Student: This site on a T9SS type A sorting domain-containing protein from Flavobacterium mixes exposed hydrophobic side chains with charged residues and polar backbone. How can a nanobody cover the greasy parts without stranding polar groups away from water?

Target sequence: IATKLDGTLITTCPLTLSPTVEEEYIKIAPNPVRSNGDFQLITNVNSSRLQNARIELYTITGNMLININTSQNTVDLKAPMVEGIYVVKMTLTNGKYFTKNLLVKN

Starting nanobody: QVQLQESGGGLVQAGGSLRLSCAGSGRTLRNSVMAWFRQAPGKEREFVSSISEDGSATVYRDSVKGRFTIARDNAANAVYLQMNSLKPEDTAVYYCAALSLETLQVYWGQGTQVTVSS

Tutor: That is the problem each replacement faces. Every structure and binding effect we discuss is predicted, not measured. Numbering runs sequentially along each chain, with no antibody scheme.

At the start, binder V33, F37 and L99 gather around target loop residue I60, while binder V106 and W108 rest on neighboring T61. Binder L101 and L104 lie across the target's strands near V87, and binder E53 hydrogen-bonds to target N101. Each round is compared with the parent, the best design so far.

Student: Suppose someone swaps in L29→F, L99→R, L104→M and Q105→K. Would that be an upgrade for binding?

Tutor: No, a predicted downgrade. In the parent, L99 touches target I60 and V87, and L104 touches target Y58, V87 and K89; the other two positions make no lasting contact. The variant has no reliable placement. Arginine's charge may suit that hydrophobic patch poorly, but four simultaneous replacements leave the cause open.

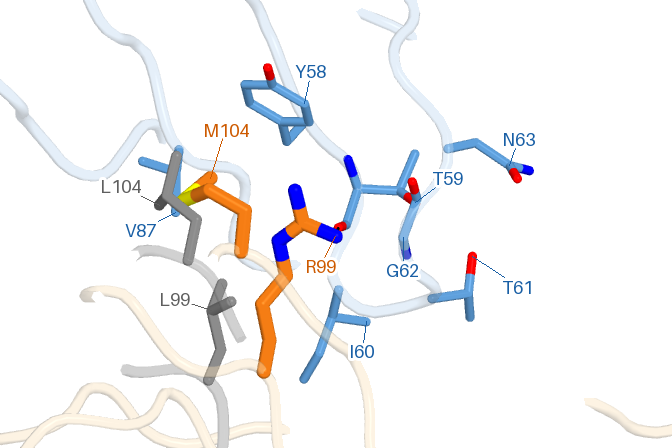
L99→R and L104→M near target Y58, I60 and V87, with old side chains gray, new ones orange and target residues blue. Only one of the repeated predictions is pictured each time, with dashes for its possible hydrogen bonds; only those that persist from model to model count as bonds in the text.

Student: What is the expected affinity change for the variant with L29→F and A57→S?

Tutor: None to speak of, so the parent stays. Binder position 29 remains out of contact. A57 rests against target L103, whereas serine only grazes L103 and I85. Backbone hydrogen bonds to target K105 and Y97 disappear while binder A35 meets target I60, so the changes may offset each other.

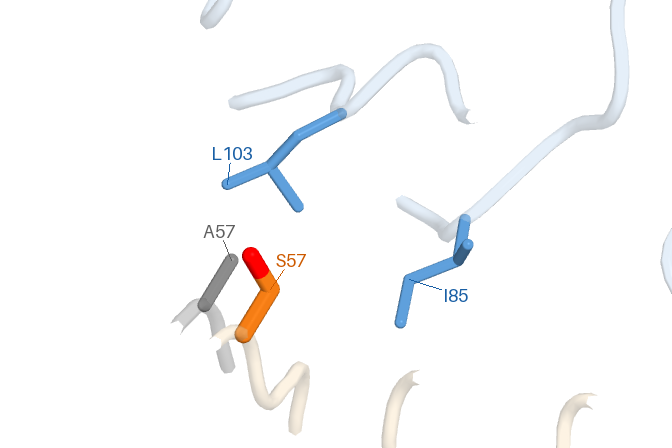
A57→S beside target I85 and L103.

Student: True or false: compared with the parent, S50→D changes binding very little.

Tutor: False; predicted binding improves greatly, and D50 is carried forward. This CDR2 serine hardly reaches target I85. Aspartate fits against target G84 and I85 and hydrogen-bonds to the I85 backbone, so it plausibly fills a gap while satisfying a polar group. Binder A35 and F47 also gain contact with target I60 and G84 respectively, though binder E102 loses its backbone hydrogen bond to target Y97.

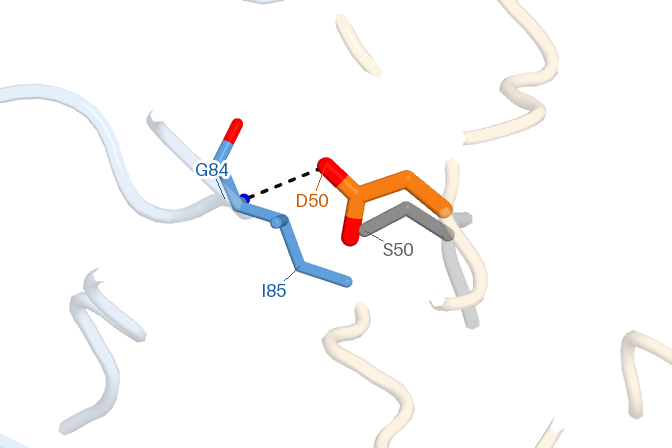
S50→D beside target G84 and I85.

Student: Verdict on L99→D?

Tutor: Strongly detrimental, by prediction. The CDR3 leucine lies against target I60 and V87, and with aspartate there is no trustworthy bound arrangement. Those hydrocarbon side chains cannot replace the water around a carboxylate, which probably makes it costly to bury.

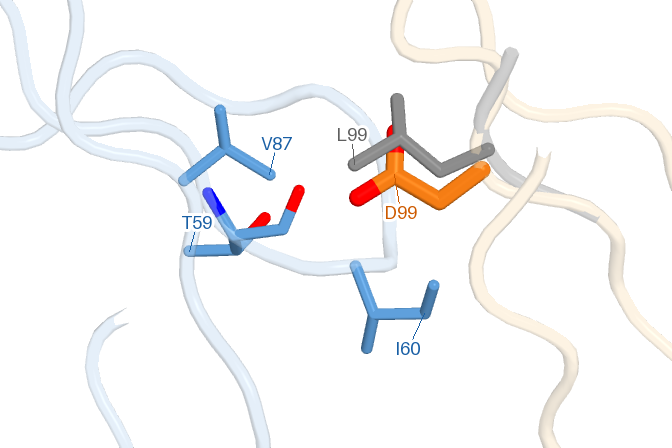
L99→D laid onto the parent's pose, near target T59, I60 and V87.

Student: Suppose we put in E53→D. Would that be an upgrade?

Tutor: No, a large downgrade in modelled binding. Glutamate in CDR2 hydrogen-bonds to target N101, which aspartate merely brushes. The charge is unchanged, but the side chain is one methylene shorter, so reach seems to matter. Binder F47 also leaves target G84, while binder L104 picks up target V87.

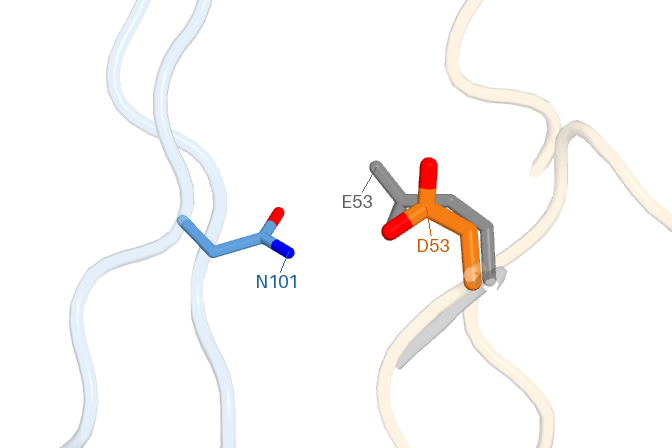
E53→D beside target N101.

Student: What affinity change is expected for V59→K with V106→A?

Tutor: A large decrease. In the parent, V59 sits against target E83 and G84, and V106 against target T61. Lysine might look like a partner for E83, but the variant cannot be placed with confidence, so nothing supports that salt bridge. Losing the packing of either valine could be responsible.

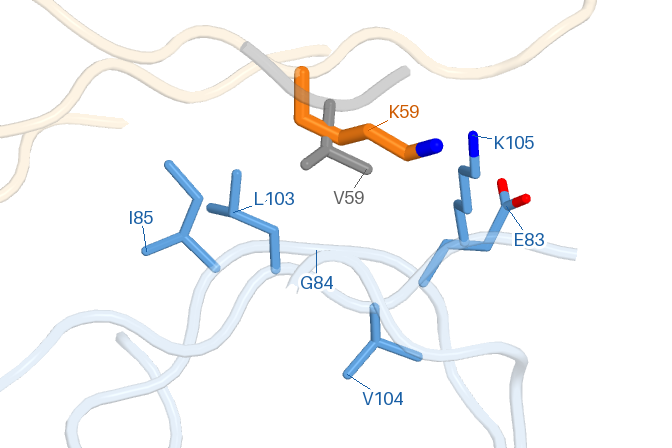
V59→K near target E83, G84 and I85.

Student: True or false: L29→F together with E53→D leaves binding much as it is.

Tutor: False; computed binding deteriorates sharply. F29 finds no stable partner, and D53 again loses the hydrogen bond to target N101, with the same surrounding shifts as before. Since E53→D alone behaves this way, the shorter acid is the likely cause.

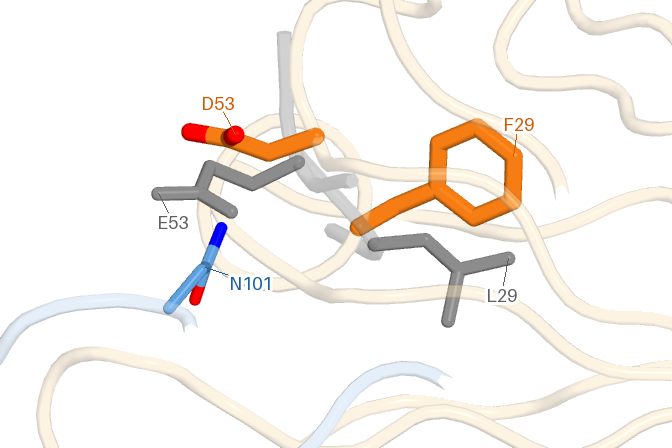
E53→D and L29→F, shown with target N101.

Student: Verdict on V33→I plus L104→M?

Tutor: Beneficial in the predictions, and both join the parent. In CDR1, isoleucine keeps valine's contacts with target I60 and I85 while adding a carbon. In CDR3, methionine keeps target Y58 and trades K89 for V87, which binder L99 gives up. A closer hydrophobic fit is plausible, but neither replacement can take the credit alone.

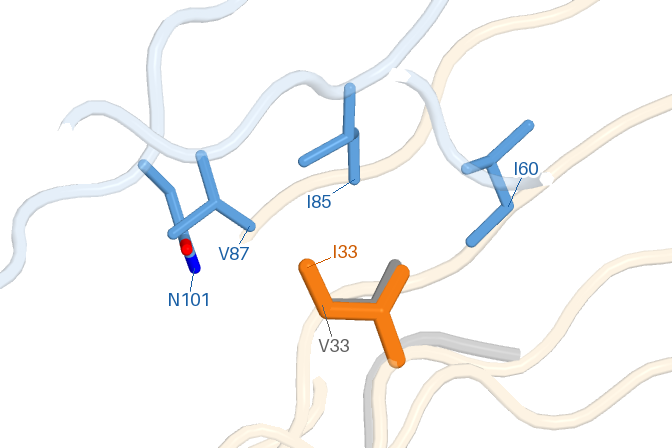
V33→I near target I60, I85, V87 and N101.

Student: Suppose someone introduces L29→F, I33→V, D50→S and M104→L. Is that an upgrade?

Tutor: No, a steep predicted downgrade. This is the starting sequence plus F29, which still has no settled contact. V33 keeps target I60 and I85, L104 returns from target V87 to K89, and binder L99 regains V87. S50 touches target I85 but loses G84 and the backbone hydrogen bond. Given the effect of S50→D alone, that reversal probably explains much of the drop.

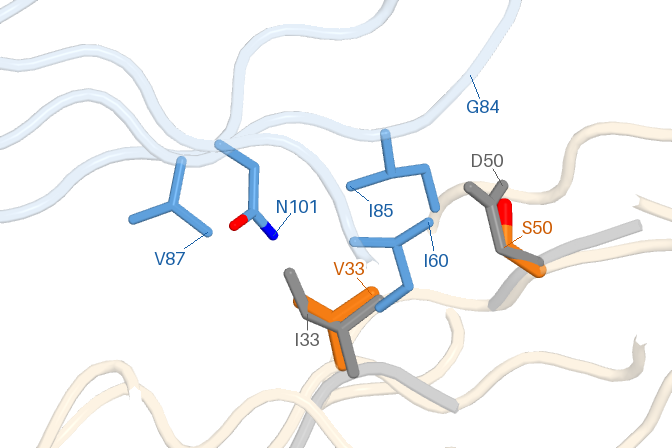
I33→V and D50→S near target I60, G84 and I85.

Student: What is the expected affinity change for T58→S?

Tutor: Essentially none, and T58 stays. Its backbone hydrogen bond to target K105 gives way to glancing contact with target I85 and K105. That bond apparently contributes little, perhaps because water can take its place.

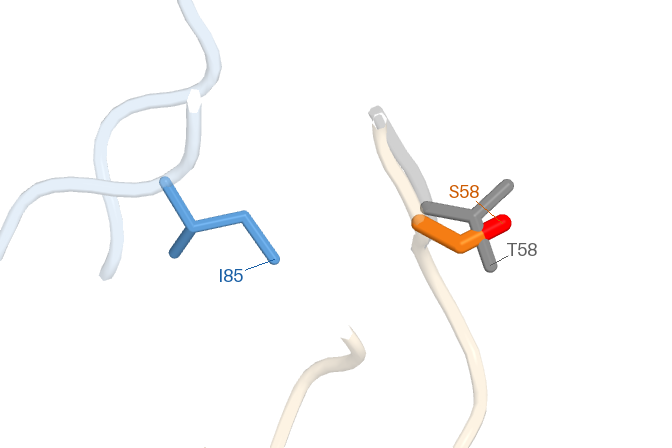
T58→S beside target I85.

Student: True or false: combining D50→E, S56→D, L101→I and V106→T changes binding very little.

Tutor: False; modelled binding improves, and all four are carried forward. Threonine is shaped like valine and still rests on target T61, but it brings a hydroxyl and hydrogen-bonds to the backbone of target I60, T61 and G62. Binder I101 keeps target V87 and adds T99. E50 preserves aspartate's contacts, and position 56 stays unengaged.

Elsewhere, binder V59 gains target I85 and binder M104 gains target K89, while binder A57 and T58 lose their holds on target L103 and K105. The new loop bonds are an attractive explanation, but this round does not isolate them.

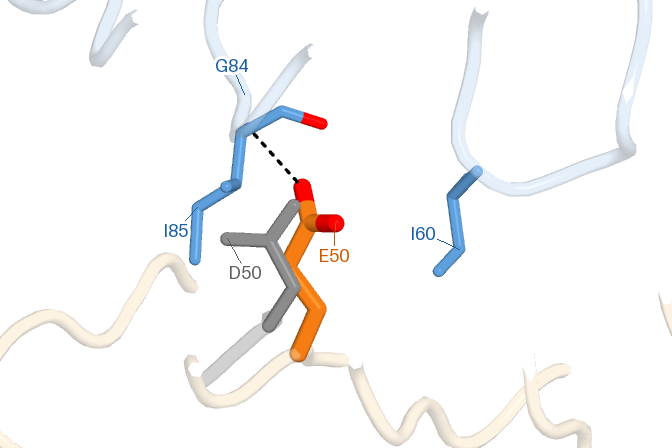
D50→E near target I60, G84 and I85.

Student: Verdict on I33→P, L99→F, E102→D and T106→R?

Tutor: Predicted to be highly detrimental. The parent's I33 and L99 both touch target I60, its T106 bonds to that loop, and its E102 only skims target Y97. No dependable complex emerges for the variant. Proline could distort CDR1, or phenylalanine and arginine could crowd the target loop, but these effects cannot be separated.

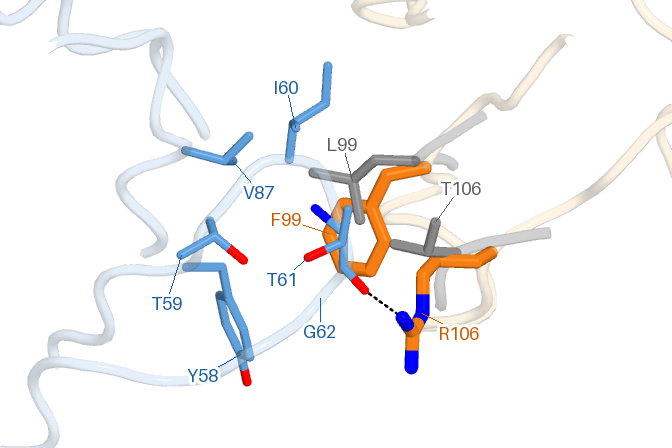
L99→F and T106→R near target I60, T61, G62 and V87.

Student: Suppose the replacements are I33→V, A57→L, L99→N and T106→Y. Would binding be upgraded?

Tutor: No, a major downgrade is predicted. The variant's position is too uncertain to read contacts from. Asparagine would put a polar amide by target I60, and tyrosine could hardly place its hydroxyl where threonine does. Both are suspects, though trimming binder I33 or enlarging A57, which lightly touches target I85 and L103, may contribute.

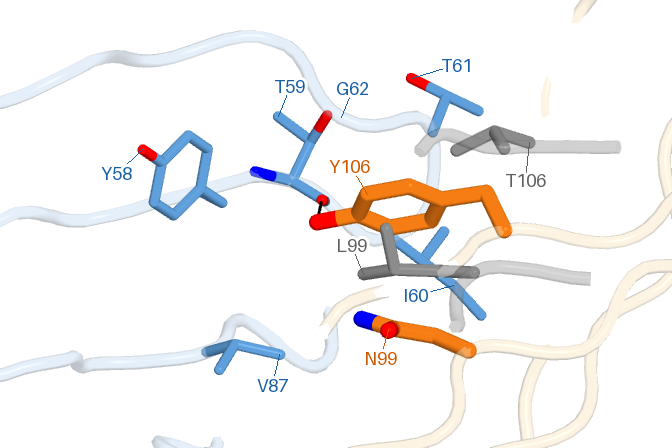
T106→Y and L99→N near target I60, T61, G62 and V87.

Student: What affinity change should we expect from E50→M?

Tutor: Nothing appreciable, so E50 remains. Methionine loses the hydrogen bond to the target I85 backbone, but still covers G84 and I85 and also reaches target I60. A negative charge therefore seems unnecessary here. Filling the space may be what counts, with extra hydrophobic contact making up for the bond.

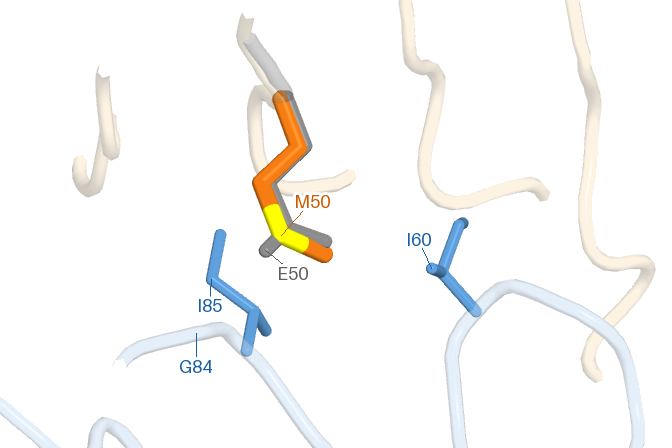
E50→M near target I60, G84 and I85.

Student: True or false: E50→D with M104→L makes little difference to binding.

Tutor: True, as computed, and the parent is unchanged. Aspartate keeps glutamate's packing and backbone bond, and leucine meets target Y58, V87 and K89 just as methionine does. Binder A57 and T58 recover their earlier contacts, while binder V59 loses target I85. Both replaced positions appear to accept close chemical relatives.

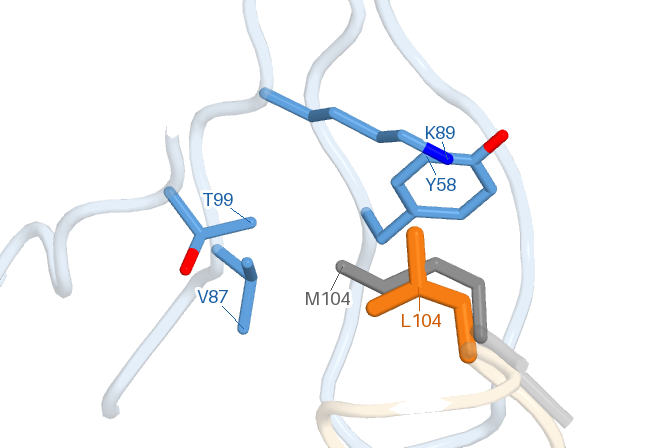
M104→L near target Y58, V87, K89 and T99.

Student: Verdict on S52→G with L99→P?

Tutor: Very detrimental to predicted binding. Binder S52 has only faint contact with target I85 and N101, and glycine still grazes I85. Proline still touches target I60. Binder E50 loses target G84, but other contacts appear, including binder I33 with target N101, so the contacts do not readily explain so large a fall. Glycine loosens a backbone and proline constrains it, which may disturb the binding loops.

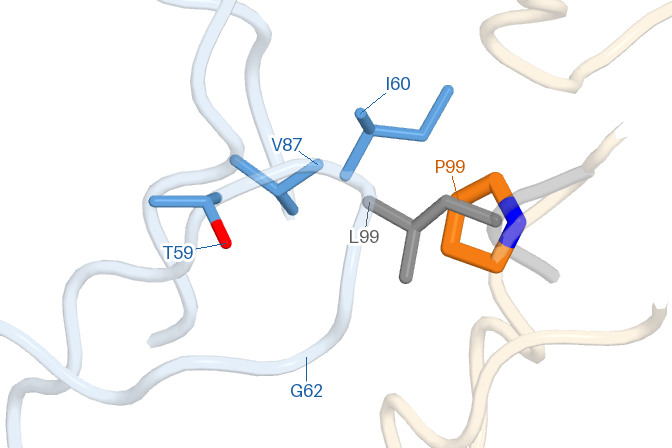
L99→P near target T59, I60, G62 and V87.

Student: Suppose someone swaps in T106→K alone. An upgrade?

Tutor: No, a large downgrade in expected affinity. Lysine keeps the packing and backbone bond at target T61 but loses the bonds to I60 and G62. Binder F37 also parts from target I60, and binder I101 from target V87 and T99. A long, charged side chain seems a poor fit for this loop, with effects that spread to the strands.

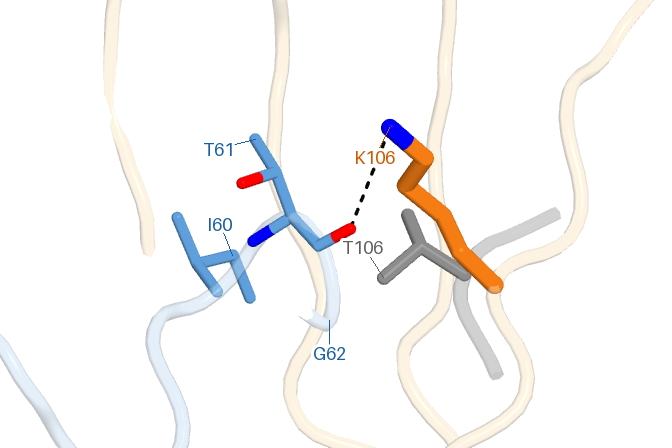
T106→K beside target I60, T61 and G62.

Student: What is the expected affinity change with R30→S, E50→S, E102→R and T106→A?

Tutor: A decrease. Alanine still touches target T61 but loses the loop hydrogen bonds. S50 keeps its contact and backbone bond with target I85 but misses G84. Binder position 30 stays out of contact, and 102 still just skims target Y97. Among other shifts, binder I101 leaves target V87 and T99, while binder F47 gains target E83 and G84. The smaller side chains at 50 and 106 are plausible causes, though neither is isolated.

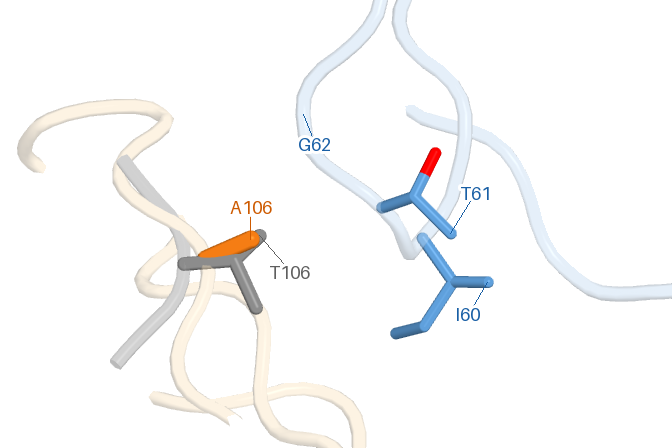
T106→A beside target I60, T61 and G62.

Student: Which design comes out best overall?

Tutor: The one carrying V33→I, S50→E, S56→D, L101→I, L104→M and V106→T. It is predicted to bind far better than the start, and its interface is modelled with confidence.

Final sequence: QVQLQESGGGLVQAGGSLRLSCAGSGRTLRNSIMAWFRQAPGKEREFVSEISEDGDATVYRDSVKGRFTIARDNAANAVYLQMNSLKPEDTAVYYCAALSIETMQTYWGQGTQVTVSS

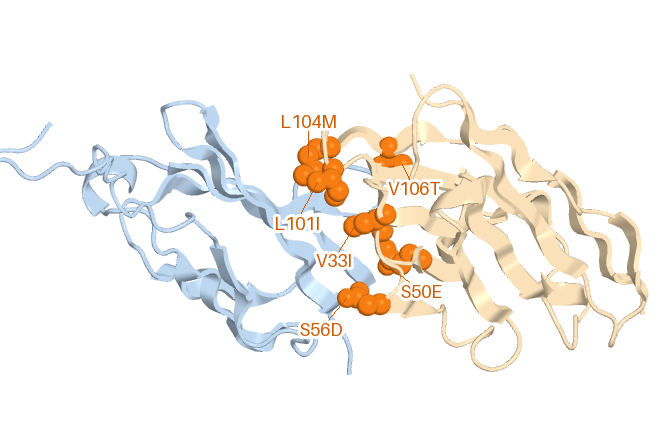
The whole final complex, with the target pale blue, the binder pale orange and side chains that differ from the start as orange spheres.

Student: So what does this target want from a binder?

Tutor: The predictions favor hydrophobic cover with a few well-placed polar groups. Binder I33, A35, F37, L99 and W108 surround target I60 and T61. Binder I101 and methionine or leucine at 104 cover the strands around target V87, and binder V59 lies on target G84 and I85.

Binder position 50 does best with a side chain that reaches both G84 and I85, as aspartate, glutamate and methionine do. Position 53 favors glutamate's reach to target N101. At binder 106, compact threonine suits the target loop's backbone, although its gain comes alongside other replacements.

The predictions argue most directly against aspartate at 99 or 53, lysine at 106 and serine at 50. Every variant that replaces L99 fares worse, mostly in combination with other replacements, so keeping that leucine is the cautious choice.